Designing a nanobody against a Saprolegniaceae fibronectin type-III domain

The site posed a mixed chemical problem: a binder had to cover strands bearing valines, alanine and glutamines while also accommodating an acidic loop beside them. The target was a fibronectin type-III domain-containing protein from Saprolegniaceae, possibly just one domain of it. All structures and effects here were computed, and none was confirmed by experiment.

Target sequence: MAVAPPRCVGRTEVSIDMEIDEFSNEVSYVFQYKQPHEKWDDAVAVVAPQPRAILDDLNPTCTYHIRVQATTKATGAVAYSEAVAVDTEVPGCTPSPTCTIL

Starting nanobody: DVQLVESGGGSVQAGGSLRLSCAASGKPLRSVATGWFRQAPGKEREGVAAGLFRYNLIYYADSVKGRFTVSLDNAENTVYLQMNSLKPEDTALYYCAASHSGYIFSLRPKNYDYWGQGTQVTVSS

Modelled complex:
């Protein structure tokens, strides 16, 4: 099973709005997101019962790597999309050690 | 308001097994992020296993994959941690944790709102 990378459809200083193309009700979707140097084991998982989800409570001026885990409901088969890199918007804040400025 | 009570800790020789229990009141553990965390003396609390049982989604730390298994008894509102092939490095105070969220989970302690008091696991060589 091939899973298209998710698409960023909006962002703020502390959130990223993501969309799943070709969403199927026969598949369960989970967004996973992390900062570039973190492991996928440490990623935050967000269940997406609809094609669109907001990833919130993020650090400003930071790059996040985001992918989708897709599970076919009938078979339990799991596939992962390629990751995309998305930056939160830049506020007037000072960059922190946990943030990457692009 | 959620209350969590861990039990099942103890001392065991390396290679042994233990089963931890976490009984909950207040909210069904199936409907929120639920997990097991541990803290060794002088170290930061770290995630061992966590997930959303409603969606049958469970993540394990690399250090415990293949050795530890999480399960839920929904009728008793109790989550278990089956620990096999225990190593001295598994020695720690083990905590059960739950969040408010039914959609978000991770192995990061900061994502969890409710914590038990912990149960000690000691693995001797």
């Amino acid at each position: 099973m091939a899973v298209a990378p998710p698409r960023c459809v909006g962002r703020t200083e502390v959130s990223i709005d993501m969309e799943i193309d070709e969403f199927s009700n026969e598949v369960s979707y989970v967004f996973q997101y992390k900062q570039p140097h973190e492991k996928w084991d440490d990623a935050v998982a967000v269940v997406a019962p609809q094609p669109r989800a907001i990833l919130d409570d993020l650090n400003p001026t930071c790059t996040y790597h985001i992918r989708v885990q897709a599970t076919t409901k009938a078979t339990g088969a799991v596939a992962y999309s390629e990751a995309v890199a998305v930056d939160t918007e830049v506020p007037g804040c000072t960059p922190s050690p946990t943030c990457t400025i692009l | 308001d959620v209350q969590l009570v861990e039990s099942g800790g103890g001392s065991v020789q390396a290679g042994g097994s233990l089963r931890l229990s976490c009984a909950a009141s207040g909210k069904p553990l199936r409907s929120v992020a639920t997990g097991w965390f541990r803290q060794a003396p002088g170290k930061e609390r770290e995630g061992v296993a966590a997930g959303l049982f409603r969606y049958n989604l469970i993540y394990y730390a690399d250090s415990v994959k293949g050795r530890f298994t999480v399960s839920l008894d929904n009728a008793e509102n109790t989550v278990y941690l089956q620990m096999n092939s225990l190593k001295p490095e598994d020695t720690a105070l083990y905590y059960c944790a739950a969040s408010h969220s039914g959609y978000i989970f991770s192995l990061r302690p900061k994502n969890y709102d409710y914590w038990g008091q912990g149960t000690q696991v000691t693995v001797s060589s």

Numbering runs sequentially along each chain, without an antibody scheme. Every swap was in the binder, and each step was made on and compared with the best design so far, called the reference.

1. F105->K changed a CDR3 residue that lay against target A45 and shared a backbone hydrogen bond with it. With lysine in the sequence, predicted affinity was far lower. No reliable pose emerged, probably because a flexible, charged side chain was a poor substitute for a ring on a nonpolar surface.

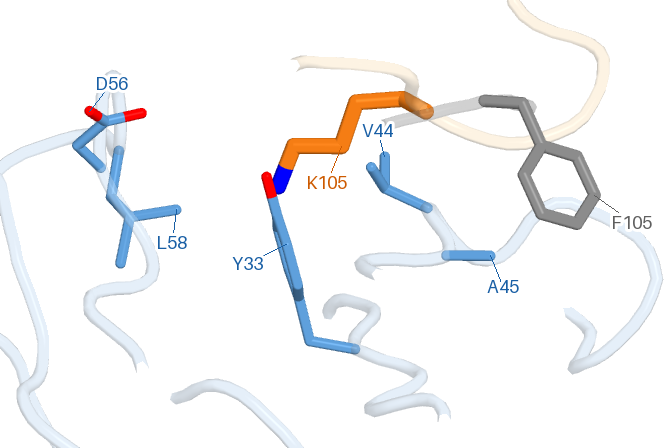
F105->K overlaid on the earlier pose near target Y33, V44 and A45, with the old side chain gray, the new one orange and target residues blue. Throughout, dashed lines are the polar contacts of just the one model drawn; only those that persist from model to model count as bonds in the text.

2. L107->R replaced a CDR3 leucine that only grazed target D41. For predicted binding, the swap was beneficial, and it entered the reference. The arginine rested on D41, hydrogen-bonded to its backbone and formed salt bridges with D41 and D42. A long, positive side chain evidently suited the acidic loop.

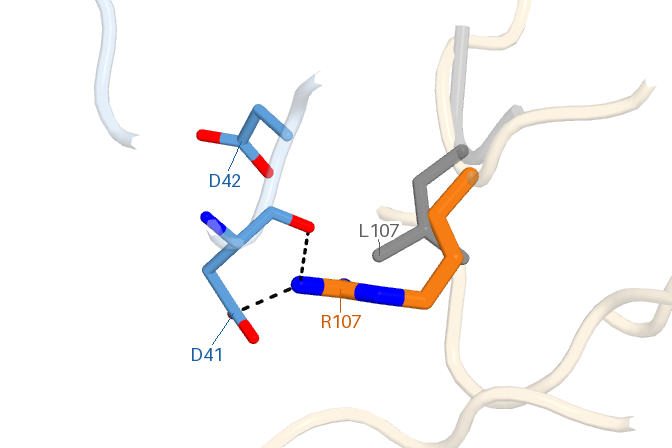
L107->R beside target D41 and D42.

3. A33->G, H100->N and R107->L came together. Binder A33 in CDR1 and H100 in CDR3 had no stable contacts, while R107 held target D41 and D42. The variant appeared to bind less tightly in the model. None of the new residues engaged the target steadily. Undoing step 2 was the likeliest cause, though the other swaps may have contributed.

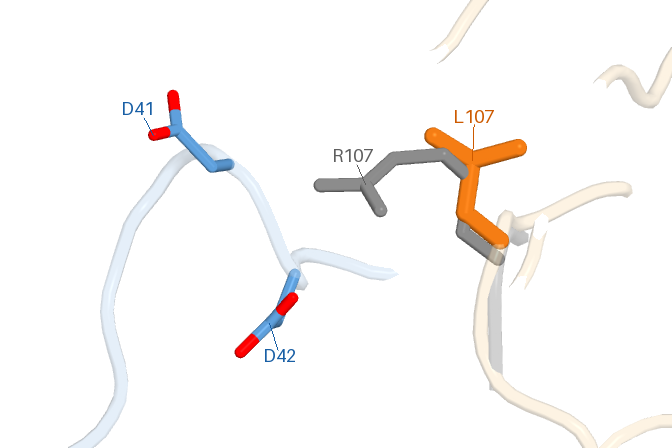
R107->L beside target D41 and D42.

4. R108->Q altered a CDR3 arginine that paired with target E38, hydrogen-bonded to the D42 backbone and leaned on V44. Binding was expected to be essentially unaltered, and the reference stayed. Glutamine kept only the hydrogen bond, suggesting that the salt bridge and packing added little here.

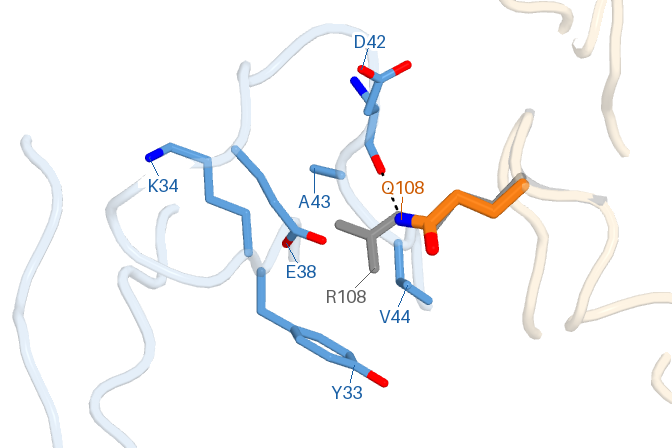
R108->Q among target K34, E38, D42 and V44.

5. Y59->W enlarged a CDR2 residue that touched target A45 and Q69 and hydrogen-bonded to Q69. The predicted complex was far looser than with the reference. The binder had no dependable placement. Tryptophan lacks the hydroxyl and may also have been too bulky.

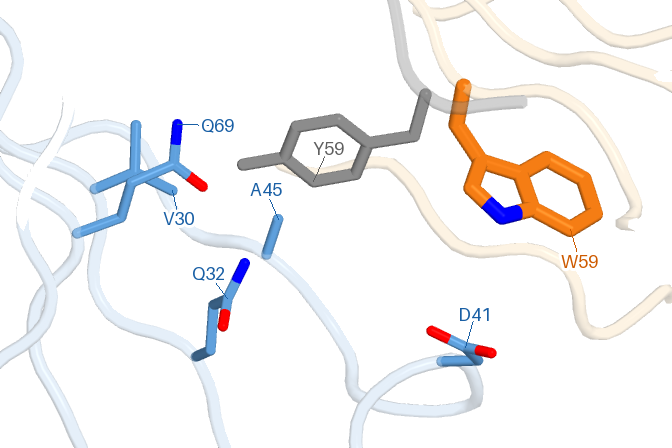
Y59->W near target Q32, A45 and Q69.

6. Y103->P, S106->L and R108->K were combined in CDR3. Y103 had packing and a backbone hydrogen bond with target V47, S106 touched V44, and R108 contacted E38, D42 and V44. With all three in place, predicted affinity fell sharply, and no convincing pose remained. Proline has no backbone NH and could have disrupted pairing with the target strand, while leucine could have crowded V44. Neither effect was isolated.

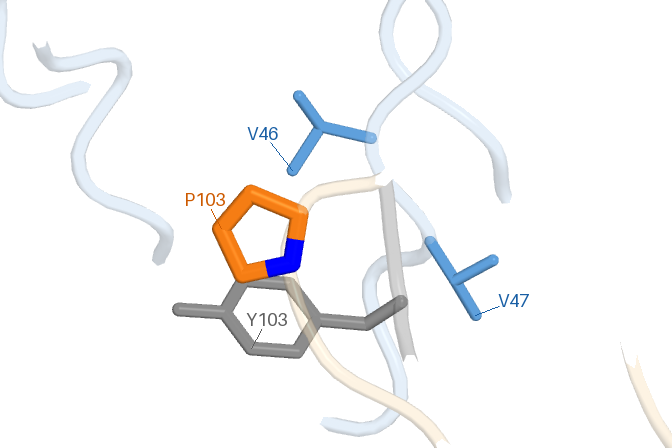
Y103->P beside target V46 and V47.

7. I104->P and F105->R changed the CDR3 residues that sat on target V46 and A45, respectively. The pair was strongly detrimental to predicted binding. The model could not place this binder with confidence. Arginine echoed the charge introduced in step 1, but proline might equally have distorted the backbone.

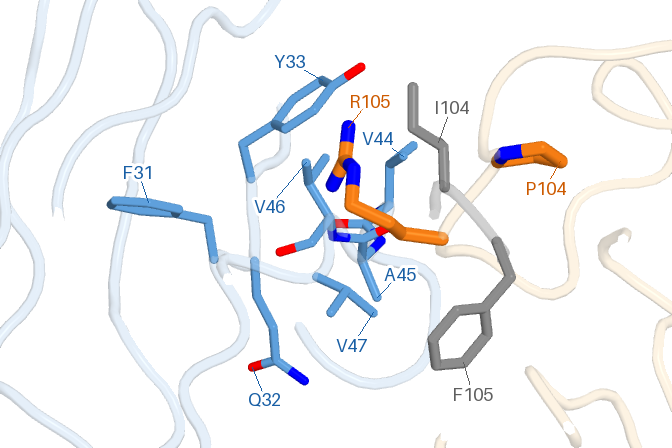
I104->P and F105->R overlaid on the earlier pose, near target V44, A45, V46 and V47.

8. H100->D and I104->T involved one residue with no lasting contact and another resting on target V46. With both, the binder appeared to bind more tightly in the prediction, and it became the reference. D100 made no steady contact either, and T104 still touched V46. Threonine keeps isoleucine's strand-friendly branching, but the contacts did not explain the gain or show which swap supplied it.

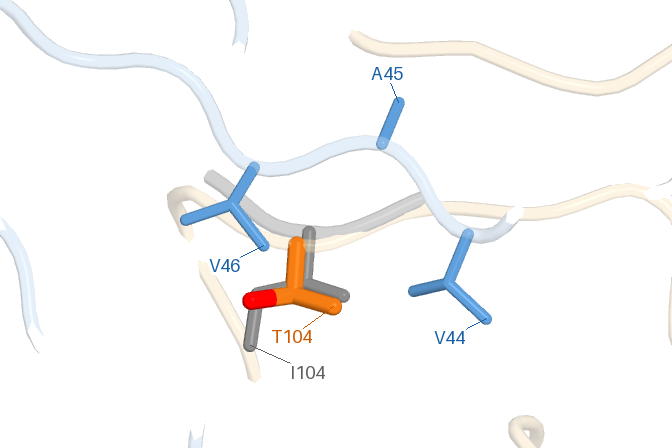
I104->T near target V44, A45 and V46.

9. F105->M replaced the ring lying on target A45, at a position also joined to A45 through the backbone. Given this swap, expected binding was greatly diminished. Methionine preserved the hydrogen bond but lost the packing. Being hydrophobic was apparently not enough without the flat, rigid ring.

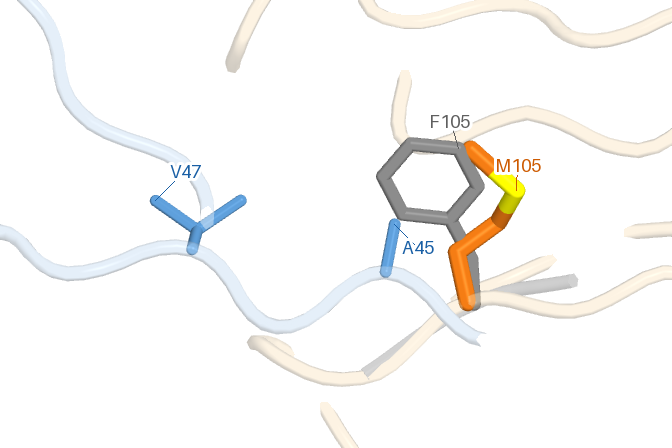
F105->M near target A45 and V47.

10. Y55->E changed a CDR2 tyrosine that lay against target V47. The modelled complex was looser than with the reference. Glutamate still touched V47, and binder framework residue K65 gained a salt bridge to target D41. That apparently did not compensate for trading an aromatic face for a charge beside valine.

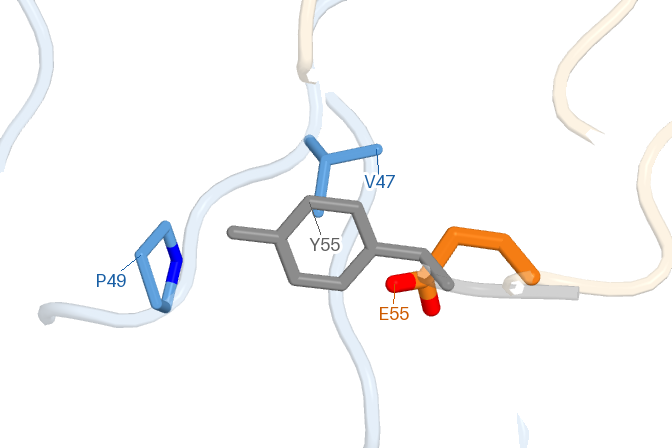
Y55->E near target V47 and P49.

11. Y103->R replaced a residue whose ring now rested on target P49 and whose backbone bonded to V47. With arginine in the sequence, predicted affinity was about the same, so the reference was kept. The P49 contact disappeared but the hydrogen bond survived, suggesting that the backbone mattered more than the side chain.

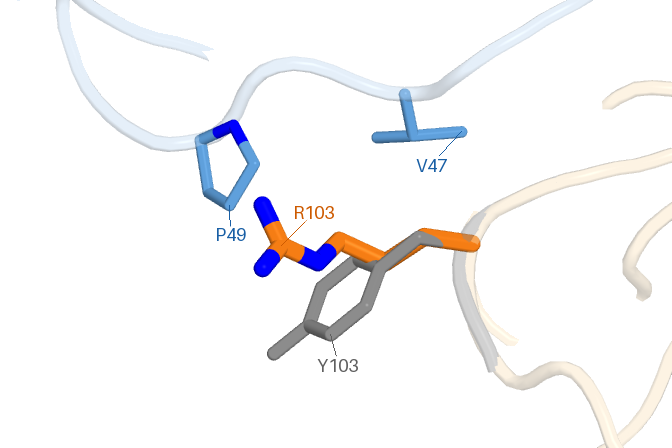
Y103->R near target V47 and P49.

12. F105->Y added a hydroxyl to the residue that packed and backbone-paired with target A45. For predicted binding, this was severely detrimental. Tyrosine retained both interactions, but binder Y59 no longer packed against A45. The hydroxyl may have disturbed a snug nonpolar fit shared by the two rings, though the visible change was small for so large a loss.

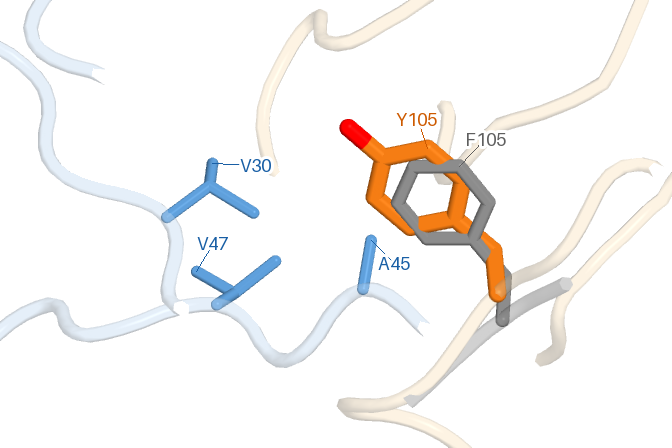
F105->Y near target V30, A45 and V47.

13. L52->I changed a CDR2 residue that just brushed target V47. The model suggested tighter binding, and the swap joined the reference. Isoleucine hardly touched V47 either, but binder F105 now packed against it. The benefit was plausibly indirect, with the altered branching helping that ring settle.

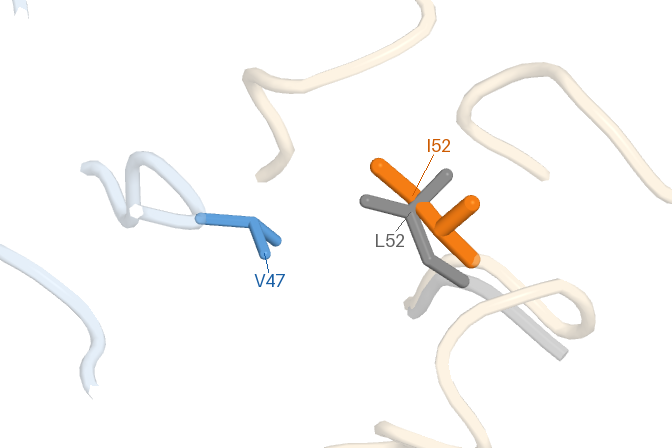
L52->I beside target V47.

14. P28->N, F53->L and L57->I were made together. Binder P28 in CDR1 and F53 in CDR2 had no persistent contacts, while L57 in CDR2 covered target V30 and V47. Expected binding improved, and all three were carried forward. I57 covered the same valines, N28 and L53 made no steady contacts, and binder R107 lost its salt bridge to target D42. These contacts did not account for the gain, and no single swap could be credited.

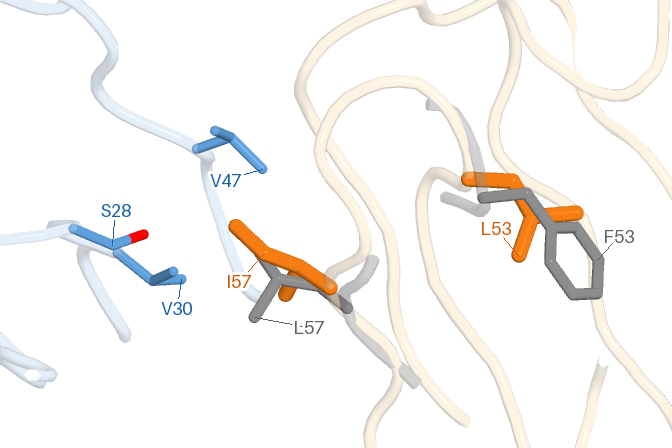
L57->I and F53->L near target S28, V30 and V47.

15. Y59->I replaced a tyrosine that hydrogen-bonded to target Q32 and Q69 and packed against A45 and Q69. The computed complex was looser than with the reference. Isoleucine made no stable contact. Taken with step 5, this suggested that the position needed tyrosine's particular reach and hydroxyl.

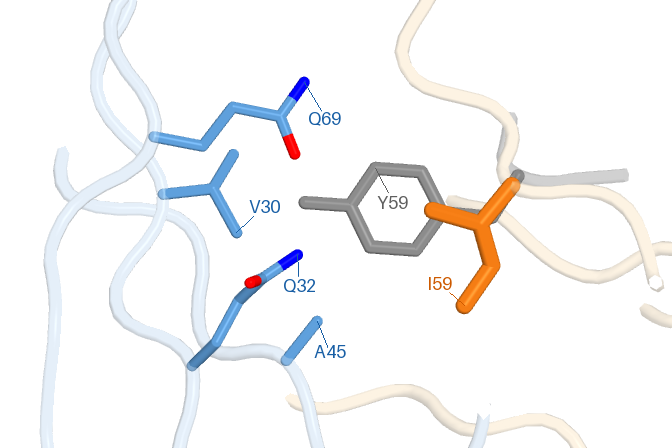
Y59->I near target Q32, A45 and Q69.

16. S106->Y put a large ring where serine had touched target V44. Once it was in the sequence, predicted affinity was much lower. No trustworthy pose was found, probably because there was little room so close to the target strand. The leucine in step 6 fitted that reading too.

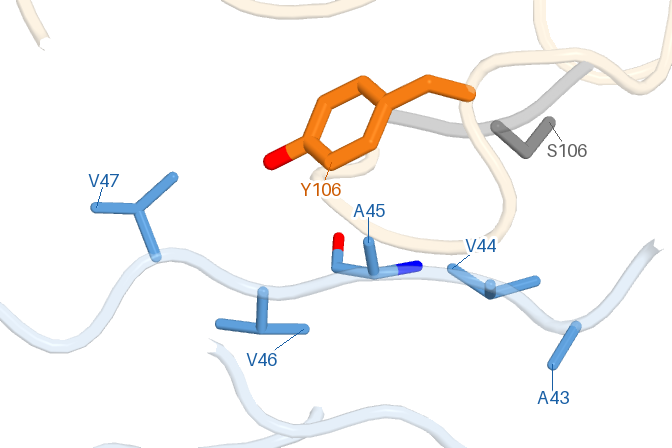
S106->Y overlaid on the earlier pose, near target A43, V44 and A45.

17. Y103->L again changed the residue touching target P49 and backbone-bonded to V47. For predicted binding, it was roughly neutral, and it was not kept. Leucine preserved the hydrogen bond and packed on V47 and P49, while binder R108 gained contact with target D42. As in step 11, side-chain identity seemed secondary here.

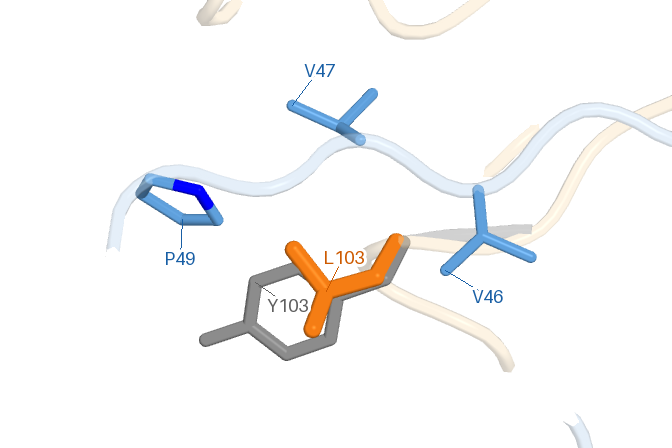
Y103->L near target V46, V47 and P49.

The best design overall came from step 14 and carried P28->N, L52->I, F53->L, L57->I, H100->D, I104->T and L107->R. It was predicted to bind far better than the start, with a confidently modelled interface.

Final nanobody: DVQLVESGGGSVQAGGSLRLSCAASGKNLRSVATGWFRQAPGKEREGVAAGILRYNIIYYADSVKGRFTVSLDNAENTVYLQMNSLKPEDTALYYCAASDSGYTFSRRPKNYDYWGQGTQVTVSS

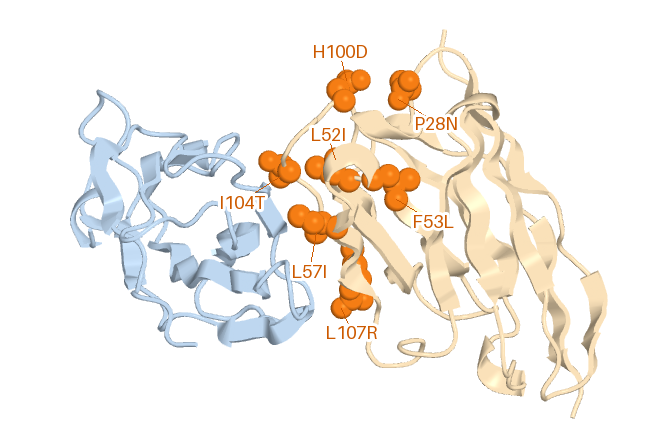
The final complex, with the target pale blue, the binder pale orange and side chains that differ from the start as orange spheres.

The predictions favored a CDR3 running along target V44 to V47, held by backbone hydrogen bonds from binder positions 103 and 105. Position 105 needed phenylalanine over target A45 and V47, since even methionine and tyrosine fared far worse. Position 106 favored small serine, 104 accepted isoleucine or threonine, and 103 tolerated tyrosine, arginine or leucine.

In CDR2, the preferred arrangement had Y59 reaching target Q32 and Q69, with Y55 and I57 covering the valines and I52 in support. At the acidic loop, arginine at binder position 107 was favored for engaging target D41, whereas the charge at 108 appeared dispensable. The predictions argued against charge at 55 or 105, bulk at 106 and replacing Y59, and, less certainly, against proline at 103 or 104.